# Design review: a nanobody against an HTH HARE-type domain

## The starting design and how it sits

The target is an HTH HARE-type domain-containing protein from a Leptospiraceae bacterium, and the sequence shown may be just one domain of it. The binder is a nanobody of 125 residues. Both chains are numbered sequentially, so binder positions do not follow an antibody numbering scheme.

Target sequence: MKVEHKKTLRQRYIKTAILEILKKETNPLAPKEVYEKIISEGLYNFKAKNPISLISTELRSYCKGVNTSTSKEPKLFEMVDGKYRVLS

Starting binder sequence: DVQLVESGGGLVNPGGSLRLSCAASGRISILDIMGWFRQAPGKEREFVVAIDVFGDTEDAVSLEGRFTISRDNAKNTVYLQINSLRPEDTAVYYCASSRTVYLEGRQGESGYDYWGQGTLVTVSS

Computed backbone of the complex, before any changes:
């Protein structure tokens, strides 16, 4: 049931918060920069000790051409000099 | 701008199945929410099903799971699989897209920014 554990949708999923930030950005962002914007816009409430590491893991999982054991589909991002943007 | 073109409509027997396609072109982003709506003769357009970029879906409960959405990102195409067709499923089916990444709350027409012209499905009686 899609409403049984209500949070705001933005606070449910780190991947959705990341996509919201990067979809509107014109330049690639580093994981720390993505973190800062998520916090600034209130898109996700991190409870882990290392939220930037979680963001980095999600970015790599959906990134084209990045070799990771947690690879997921569809690929949504590309990496440019260690920073991430949505696929062009 | 975004252009959405539905296809696959036609005449089908009760109990049959049909797959509709929605090809997206222009400045489309596969990152957008995609949805299907339908409008039966004399009725308001109603929500059928939607899918987000991650493949998560939300469907109208009243349709009893007979309608399944899928997407093929390589082809910029979304599909609507309609099973166990009934005469009341006769309608013009519309594809729509929304610029948001949030699937919840996308059961209303006002949540969608771009619309196709529709494809007619007729279920014989």
């Amino acid at each position: 049931m899609k409403v049984e554990h209500k949070k705001t949708l933005r606070q449910r999923y780190i991947k959705t918060a990341i996509l919201e930030i990067l979809k509107k950005e014109t330049n690639p962002l580093a994981p720390k920069e993505v973190y800062e914007k998520i916090i600034s816009e209130g898109l996700y409430n991190f409870k882990a000790k290392n939220p930037i590491s979680l963001i980095s893991t999600e970015l790599r999982s959906y990134c084209k051409g990045v070799n990771t054991s947690t690879s997921k589909e569809p690929k949504l991002f590309e990496m440019v000099d260690g920073k991430y943007r949505v696929l062009s | 701008d975004v252009q959405l073109v539905e296809s696959g409509g036609g005449l089908v027997n009760p109990g049959g199945s049909l797959r509709l396609s929605c090809a997206a072109s222009g400045r489309i982003s596969i990152l957008d929410i995609m949805g299907w709506f339908r409008q039966a003769p004399g009725k308001e357009r109603e929500f059928v099903v939607a899918i987000d970029v991650f493949g998560d879906t939300e469907d109208a409960v009243s349709l009893e799971g007979r309608f399944t959405i899928s997407r093929d990102n390589a082809k910029n195409t979304v599909y609507l699989q309609i099973n166990s067709l009934r005469p009341e499923d006769t309608a013009v089916y519309y594809c729509a897209s929304s610029r948001t990444v949030y699937l919840e709350g996308r059961q209303g027409e006002s949540g969608y920014d771009y619309w196709g012209q529709g494809t007619l499905v007729t279920v014989s009686s």

Structures and outcomes alike are computed, not measured: each verdict on binding reflects how a structure prediction model judged the interface.

In the predicted starting pose, all three binder loops take part. In CDR1, L31 packs against target K23 and V86, while D32 forms a salt bridge with K23. In CDR2, V53 rests on target L76, and F54 covers K15, L19, Y62 and L76. In CDR3, the backbone of R99 hydrogen-bonds to K23, V101 packs against T16, L19 and E20, Y102 also meets T16, and E104 pairs with R12. The target surface is thus a greasy patch fringed by positive charge. This design is the first incumbent, and each substitution below is judged against the incumbent of its moment.

## D56A

D56A in the binder: predicted to leave binding to the target about as it is. D56 sits in CDR2 and only grazes target K15; A56 has no lasting contact. Trading an acid for a small neutral side chain probably costs little because so little rested on it. The incumbent stays.

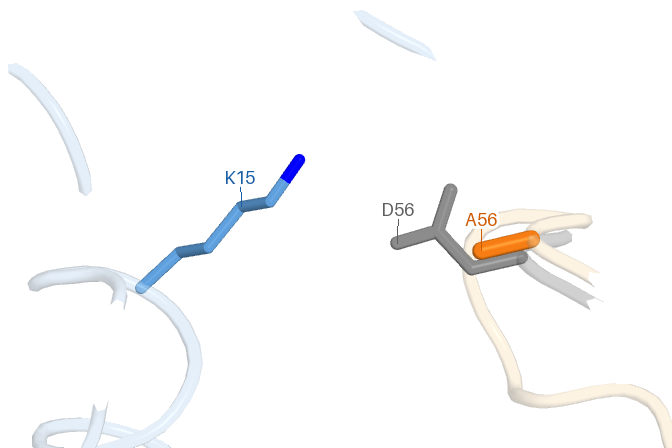
Close-up of D56A near target K15, with the old side chain gray, the new one orange and the target blue. Throughout, dashed lines are the polar contacts of just the one model drawn; the text counts only contacts that most of the models share.

## E58D with E104K

Here is how the E58D and E104K design looks: it is predicted to bind the target worse. E58, in CDR2, has no lasting contact in the incumbent, whereas E104, in CDR3, holds a salt bridge with target R12. The model gives no reliable pose for the pair, so the new contacts cannot be read. A likely factor is that K104 would put positive charge opposite R12, but the two substitutions are not separated. The incumbent stays.

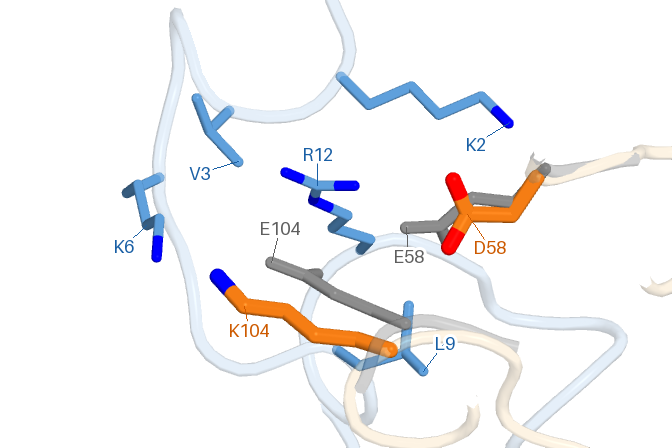
E58D and E104K laid onto the earlier pose, with target residues K2, V3, K6, L9 and R12.

## F54K with E104D

Should the binder carry F54K and E104D, its affinity for the target is expected to fall. F54 is the broad CDR2 contact over target K15, L19, Y62 and L76, and E104 again pairs with R12. The new pose is too uncertain to interpret. Lysine gives up the aromatic ring and brings a positive charge towards K15, which plausibly hurts; E104D keeps its charge on a shorter side chain, and its share is unknown. The starting design remains the incumbent.

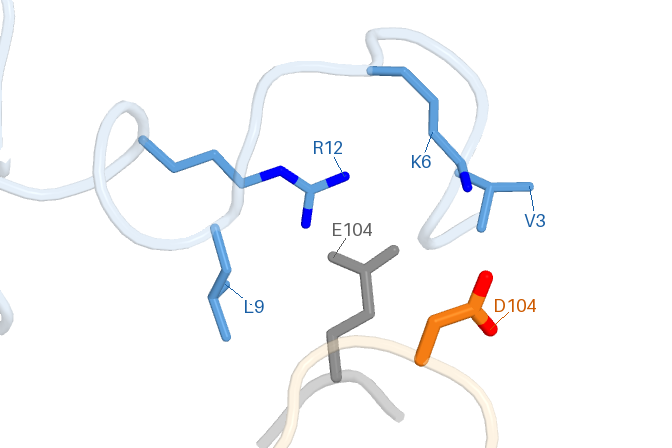
E104D laid onto the earlier pose, with target residues V3, K6, L9 and R12.

## V101L with L103F

V101L and L103F in the binder: predicted to weaken binding to the target. V101 packs against target T16, L19 and E20 from CDR3, while nearby L103 has no lasting contact. Both replacements stay hydrophobic but are bulkier, so crowding is a possible cause. With no dependable pose, that remains a guess, and neither substitution can be singled out. The incumbent is unchanged.

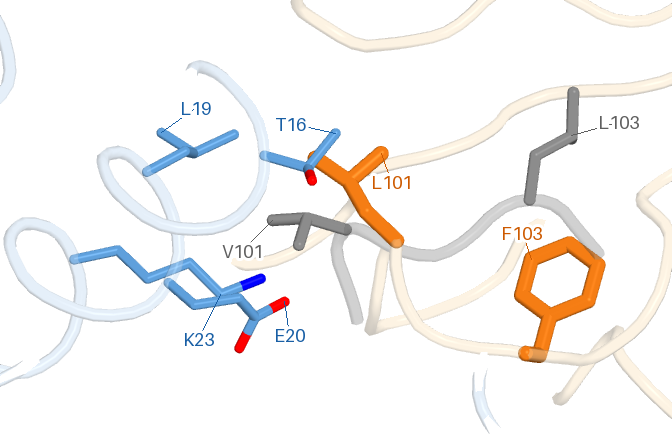
Close-up of V101L and L103F, with target residues T16, L19, E20 and K23.

## T100A

The T100A design comes out like this: it is predicted to bind the target worse. T100 lies in CDR3 and makes only marginal contact with target K23. The alanine version has no trustworthy pose, and so slight a contact does not explain the result. The incumbent stays.

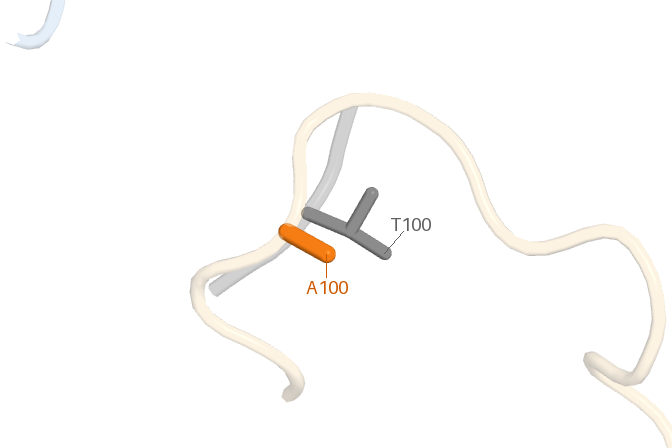
T100A laid onto the earlier pose, where no target residue is close enough to be drawn.

## D32P

Should the binder carry D32P, its affinity for the target is predicted to fall. D32, in CDR1, forms a salt bridge with target K23. Proline has no charge to offer that lysine, which probably contributes to the loss, although the modelled pose is too unsure to show what replaces the contact. The incumbent stays.

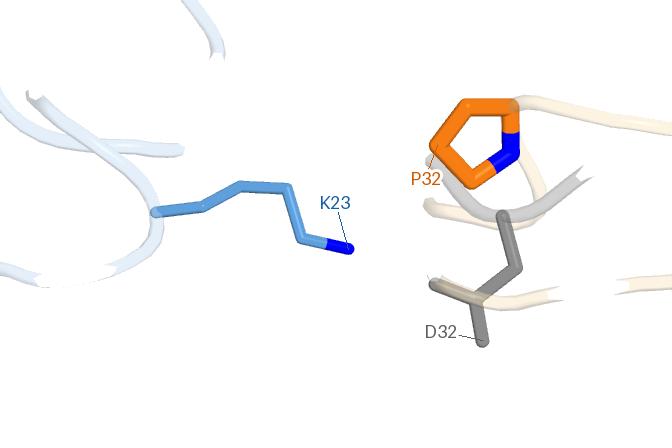
Close-up of D32P beside target K23.

## D56I with Y102S

D56I and Y102S in the binder: predicted to strengthen binding to the target by a large margin. This design becomes the incumbent. In CDR2, I56 now packs against target Y13, where D56 only grazed K15. In CDR3, Y102 gives up its packing on T16, and S102 lightly touches T16 and E20.

The whole pose shifts too. V101 gains K23 but loses T16, E104 meets T8, and the D32 salt bridge with K23 disappears. A hydrophobic side chain against the Y13 ring is a sensible gain, but the pair is tested together, so credit stays shared.

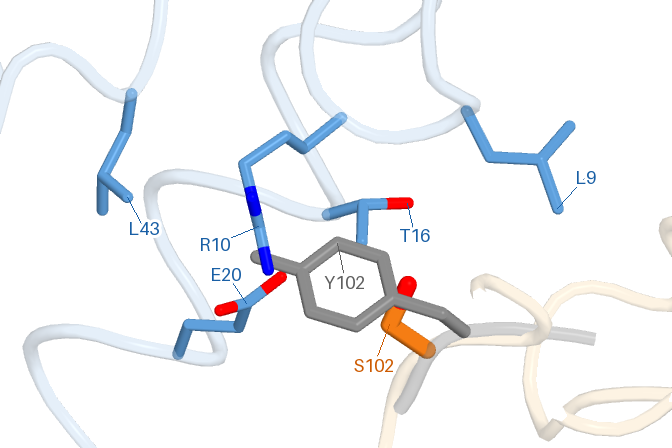
Close-up of Y102S, with target residues L9, R10, T16, E20 and L43.

## V53W

As for the V53W design, it is predicted to bind the target far worse. V53 is a compact CDR2 contact on target L76. Tryptophan is also hydrophobic but much larger, so a poor fit is the likeliest reading. The model settles on no clear pose, which leaves that unconfirmed. The incumbent with I56 and S102 stays.

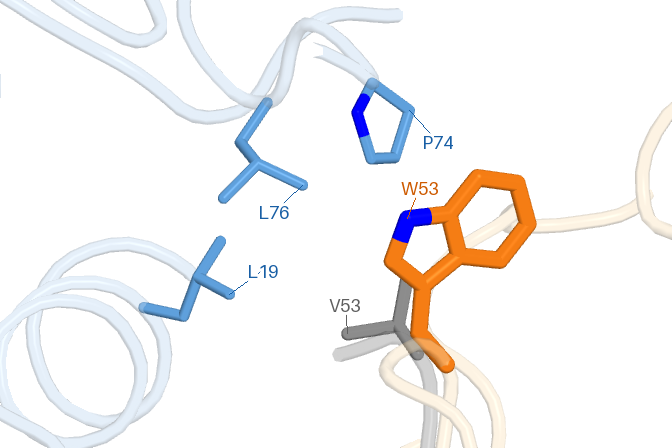
Close-up of V53W, with target residues L19, P74 and L76.

## D59Q

Should the binder carry D59Q, its affinity for the target is predicted to rise. The substitution is carried forward. D59 sits at the edge of CDR2 with no lasting target contact, and neither has Q59. The change removes a negative charge, but the contacts do not say why that helps.

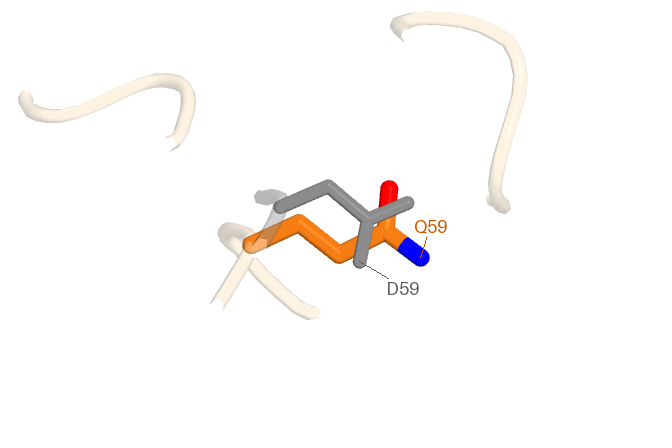
Close-up of D59Q, where no target residue is close enough to be drawn.

## F54W with V101P

F54W and V101P in the binder: predicted to weaken binding to the target severely. Yet W54 keeps the whole F54 footprint on target K15, L19, Y62 and L76 and adds a hydrogen bond to T16, while P101 keeps V101's packing on L19, E20 and K23. The contacts therefore fail to explain the drop, a reminder that a fuller contact list does not guarantee a better prediction. The incumbent, now including Q59, stays.

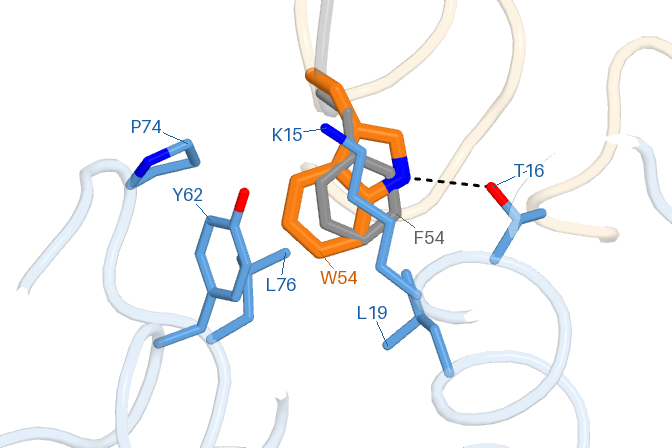
Close-up of F54W, with target residues K15, T16, L19, Y62, P74 and L76.

## I56N

The I56N design, changed at this one position, reads as follows: it is predicted to bind the target far worse. I56 packs against target Y13, but N56 finds no lasting contact, and V53 also loses its hold on L76. Asparagine is polar and offers less hydrophobic surface to Y13, which probably accounts for much of the loss. The incumbent keeps I56.

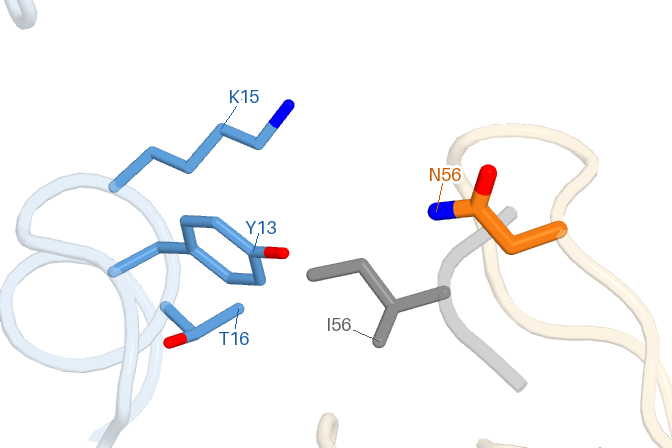
Close-up of I56N, with target residues Y13, K15 and T16.

## F54E with E104I

Should the binder carry F54E and E104I, its affinity for the target is predicted to fall sharply. F54 still covers target K15, L19, Y62 and L76; E104 now only skims L9 and R10. No pose is firm enough to read. Glutamate could in principle attract K15, but it surrenders the aromatic surface facing L19, Y62 and L76, a plausible cost. The effect of E104I is not isolated. The incumbent stays.

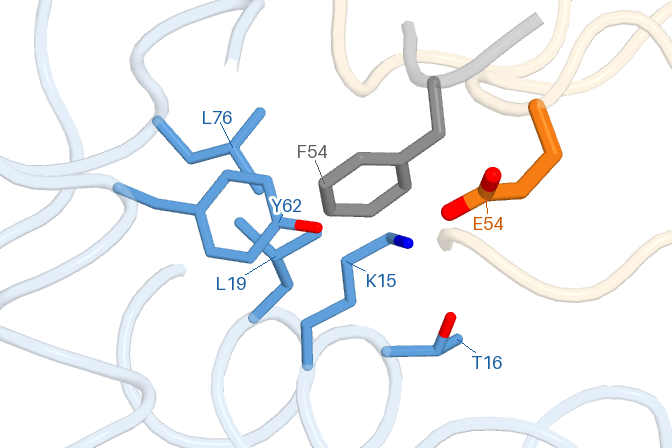
Close-up of F54E, with target residues K15, T16, L19, Y62 and L76.

## F54Q with E104Y

F54Q and E104Y in the binder: predicted to weaken binding to the target by a wide margin. Glutamine is uncharged but still polar, so it too lacks the ring that F54 lays over target K15, L19, Y62 and L76. At position 104, tyrosine replaces an acid that has only slight contact with L9 and R10. The pose is unresolved, so any benefit or harm from Y104 stays hidden. The incumbent is kept.

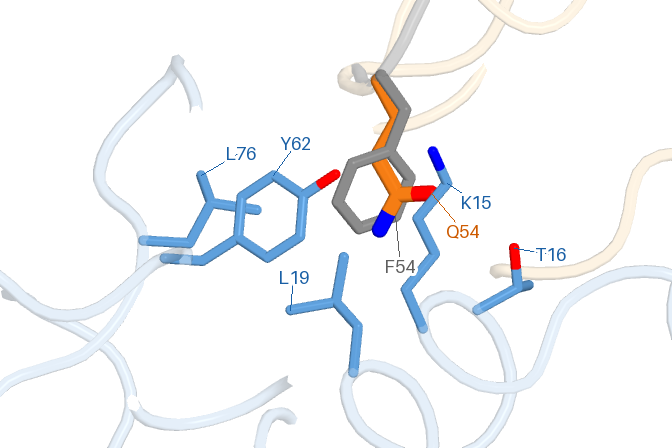
F54Q laid onto the earlier pose, with target residues K15, T16, L19, Y62 and L76.

## I56Q with L103F

On the I56Q and L103F design, the call is that it is predicted to bind the target far worse. I56 leaves its packing on target Y13, and Q56 merely brushes K15. F103, like L103, has no lasting contact, though V101 regains T16. Polar glutamine is probably a poor replacement for the hydrophobic contact on Y13, but L103F may also matter. The incumbent stays.

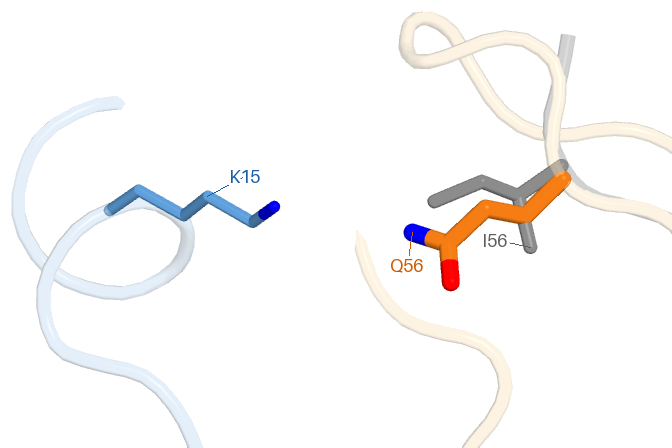
I56Q, with the old binder laid onto the new pose, near target K15.

## F54V with E104D

Should the binder carry F54V and E104D, its affinity for the target is predicted to drop steeply. Valine stays hydrophobic but is smaller than phenylalanine and has no ring, so it likely covers less of target K15, L19, Y62 and L76. E104D shortens an acid that barely reaches L9 and R10. The pose is not reliable enough to divide the blame. The incumbent stays.

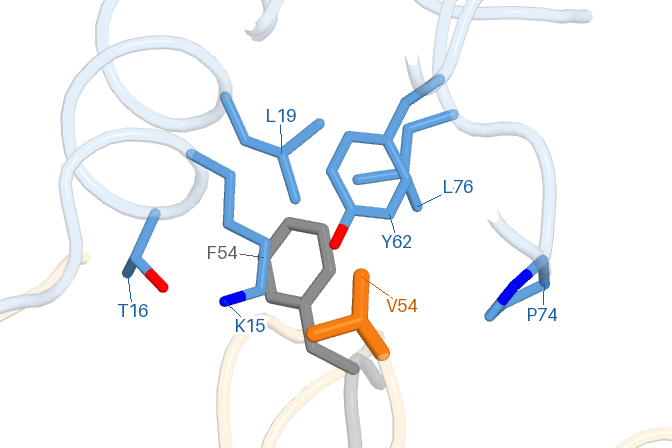
Close-up of F54V, with target residues K15, T16, L19, Y62, P74 and L76.

## V53M with E58T

V53M and E58T in the binder: predicted to weaken binding to the target greatly. V53 packs against target L76, and methionine is longer, so fit may again be the difficulty. E58 has no lasting contact in the incumbent, and threonine removes its charge. Without a clear pose, the two effects cannot be told apart. The incumbent stays.

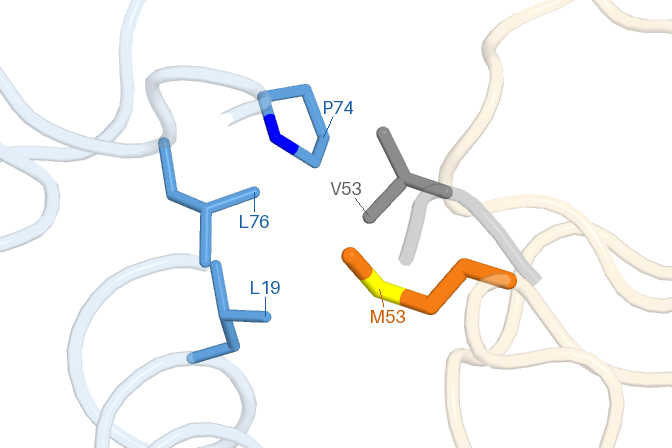
Close-up of V53M, with target residues L19, P74 and L76.

## T100D with E104W

The T100D and E104W design stacks up this way: it is predicted to bind the target better, and it becomes the incumbent. D100, like T100, makes only marginal contact with target K23. W104 packs against L9, where E104 had only a light touch. A large aromatic side chain suits a hydrophobic leucine, which may explain the gain, but D100 brings a negative charge near K23 and could share the credit.

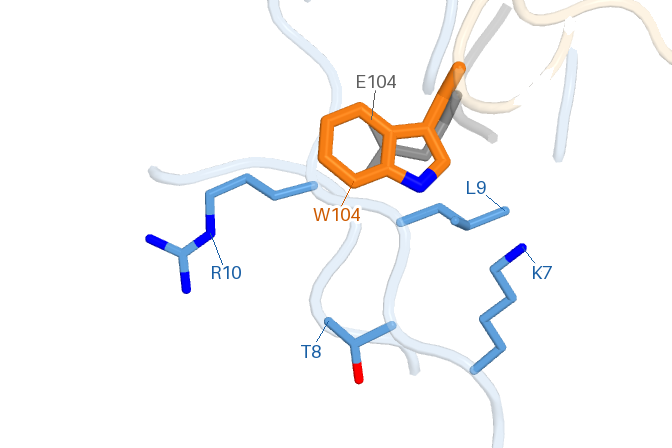
Close-up of E104W, with target residues K7, T8, L9 and R10.

## V101K

Should the binder carry V101K, its affinity for the target is predicted to fall heavily. V101 packs against target L19, E20 and K23; K101 just touches K23. F54 gains T16, but that does not make up for it. Placing one lysine beside another while losing hydrophobic packing is the probable problem. The incumbent stays.

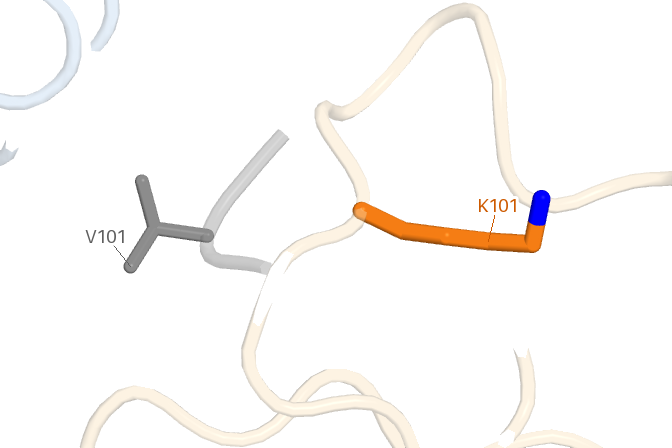
V101K, with the old binder laid onto the new pose, where no target residue is close enough to be drawn.

## The final design and what this target wants

The best design overall is the one that introduced T100D and E104W, which also carries D56I, D59Q and Y102S. It is predicted to bind far better than the starting design.

Final binder sequence: DVQLVESGGGLVNPGGSLRLSCAASGRISILDIMGWFRQAPGKEREFVVAIDVFGITEQAVSLEGRFTISRDNAKNTVYLQINSLRPEDTAVYYCASSRDVSLWGRQGESGYDYWGQGTLVTVSS

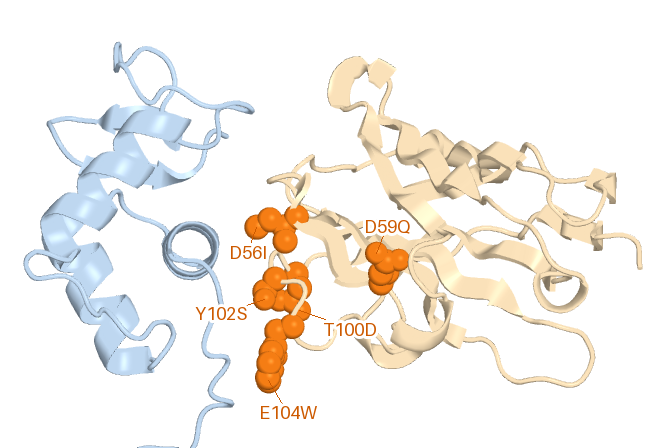
The whole final complex, with the target pale blue, the binder pale orange and the side chains that differ from the start as orange spheres.

The predictions favor a hydrophobic core with polar contacts around it. Position 54 is central: phenylalanine covers target K15, L19, Y62 and L76, and every replacement tried is predicted to do worse, though always alongside a second substitution. Position 53 favors compact valine on L76; tryptophan alone fails, and methionine fails in a pair. Position 101 also favors valine, against L19, E20 and K23. Lysine alone is a clear loss there, while leucine and proline are tested only in losing pairs.

Position 56 wants a hydrophobic side chain for Y13. Isoleucine arrives in a winning pair, and asparagine alone undoes much of the advantage. At 104, tryptophan on L9 looks promising, but its benefit is not separated from that of D100.

Around this core, the final pose has E58 in a salt bridge with R12, S102 hydrogen-bonded to Q11, and the R99 backbone hydrogen-bonded to K23. An acid at 58 therefore looks worth keeping, although no test isolates it. Q59 helps by itself without a visible contact to explain it.

What the predictions advise against is polar or charged side chains at 54, 56 and 101, oversized ones at 53, and trust in contact counts alone.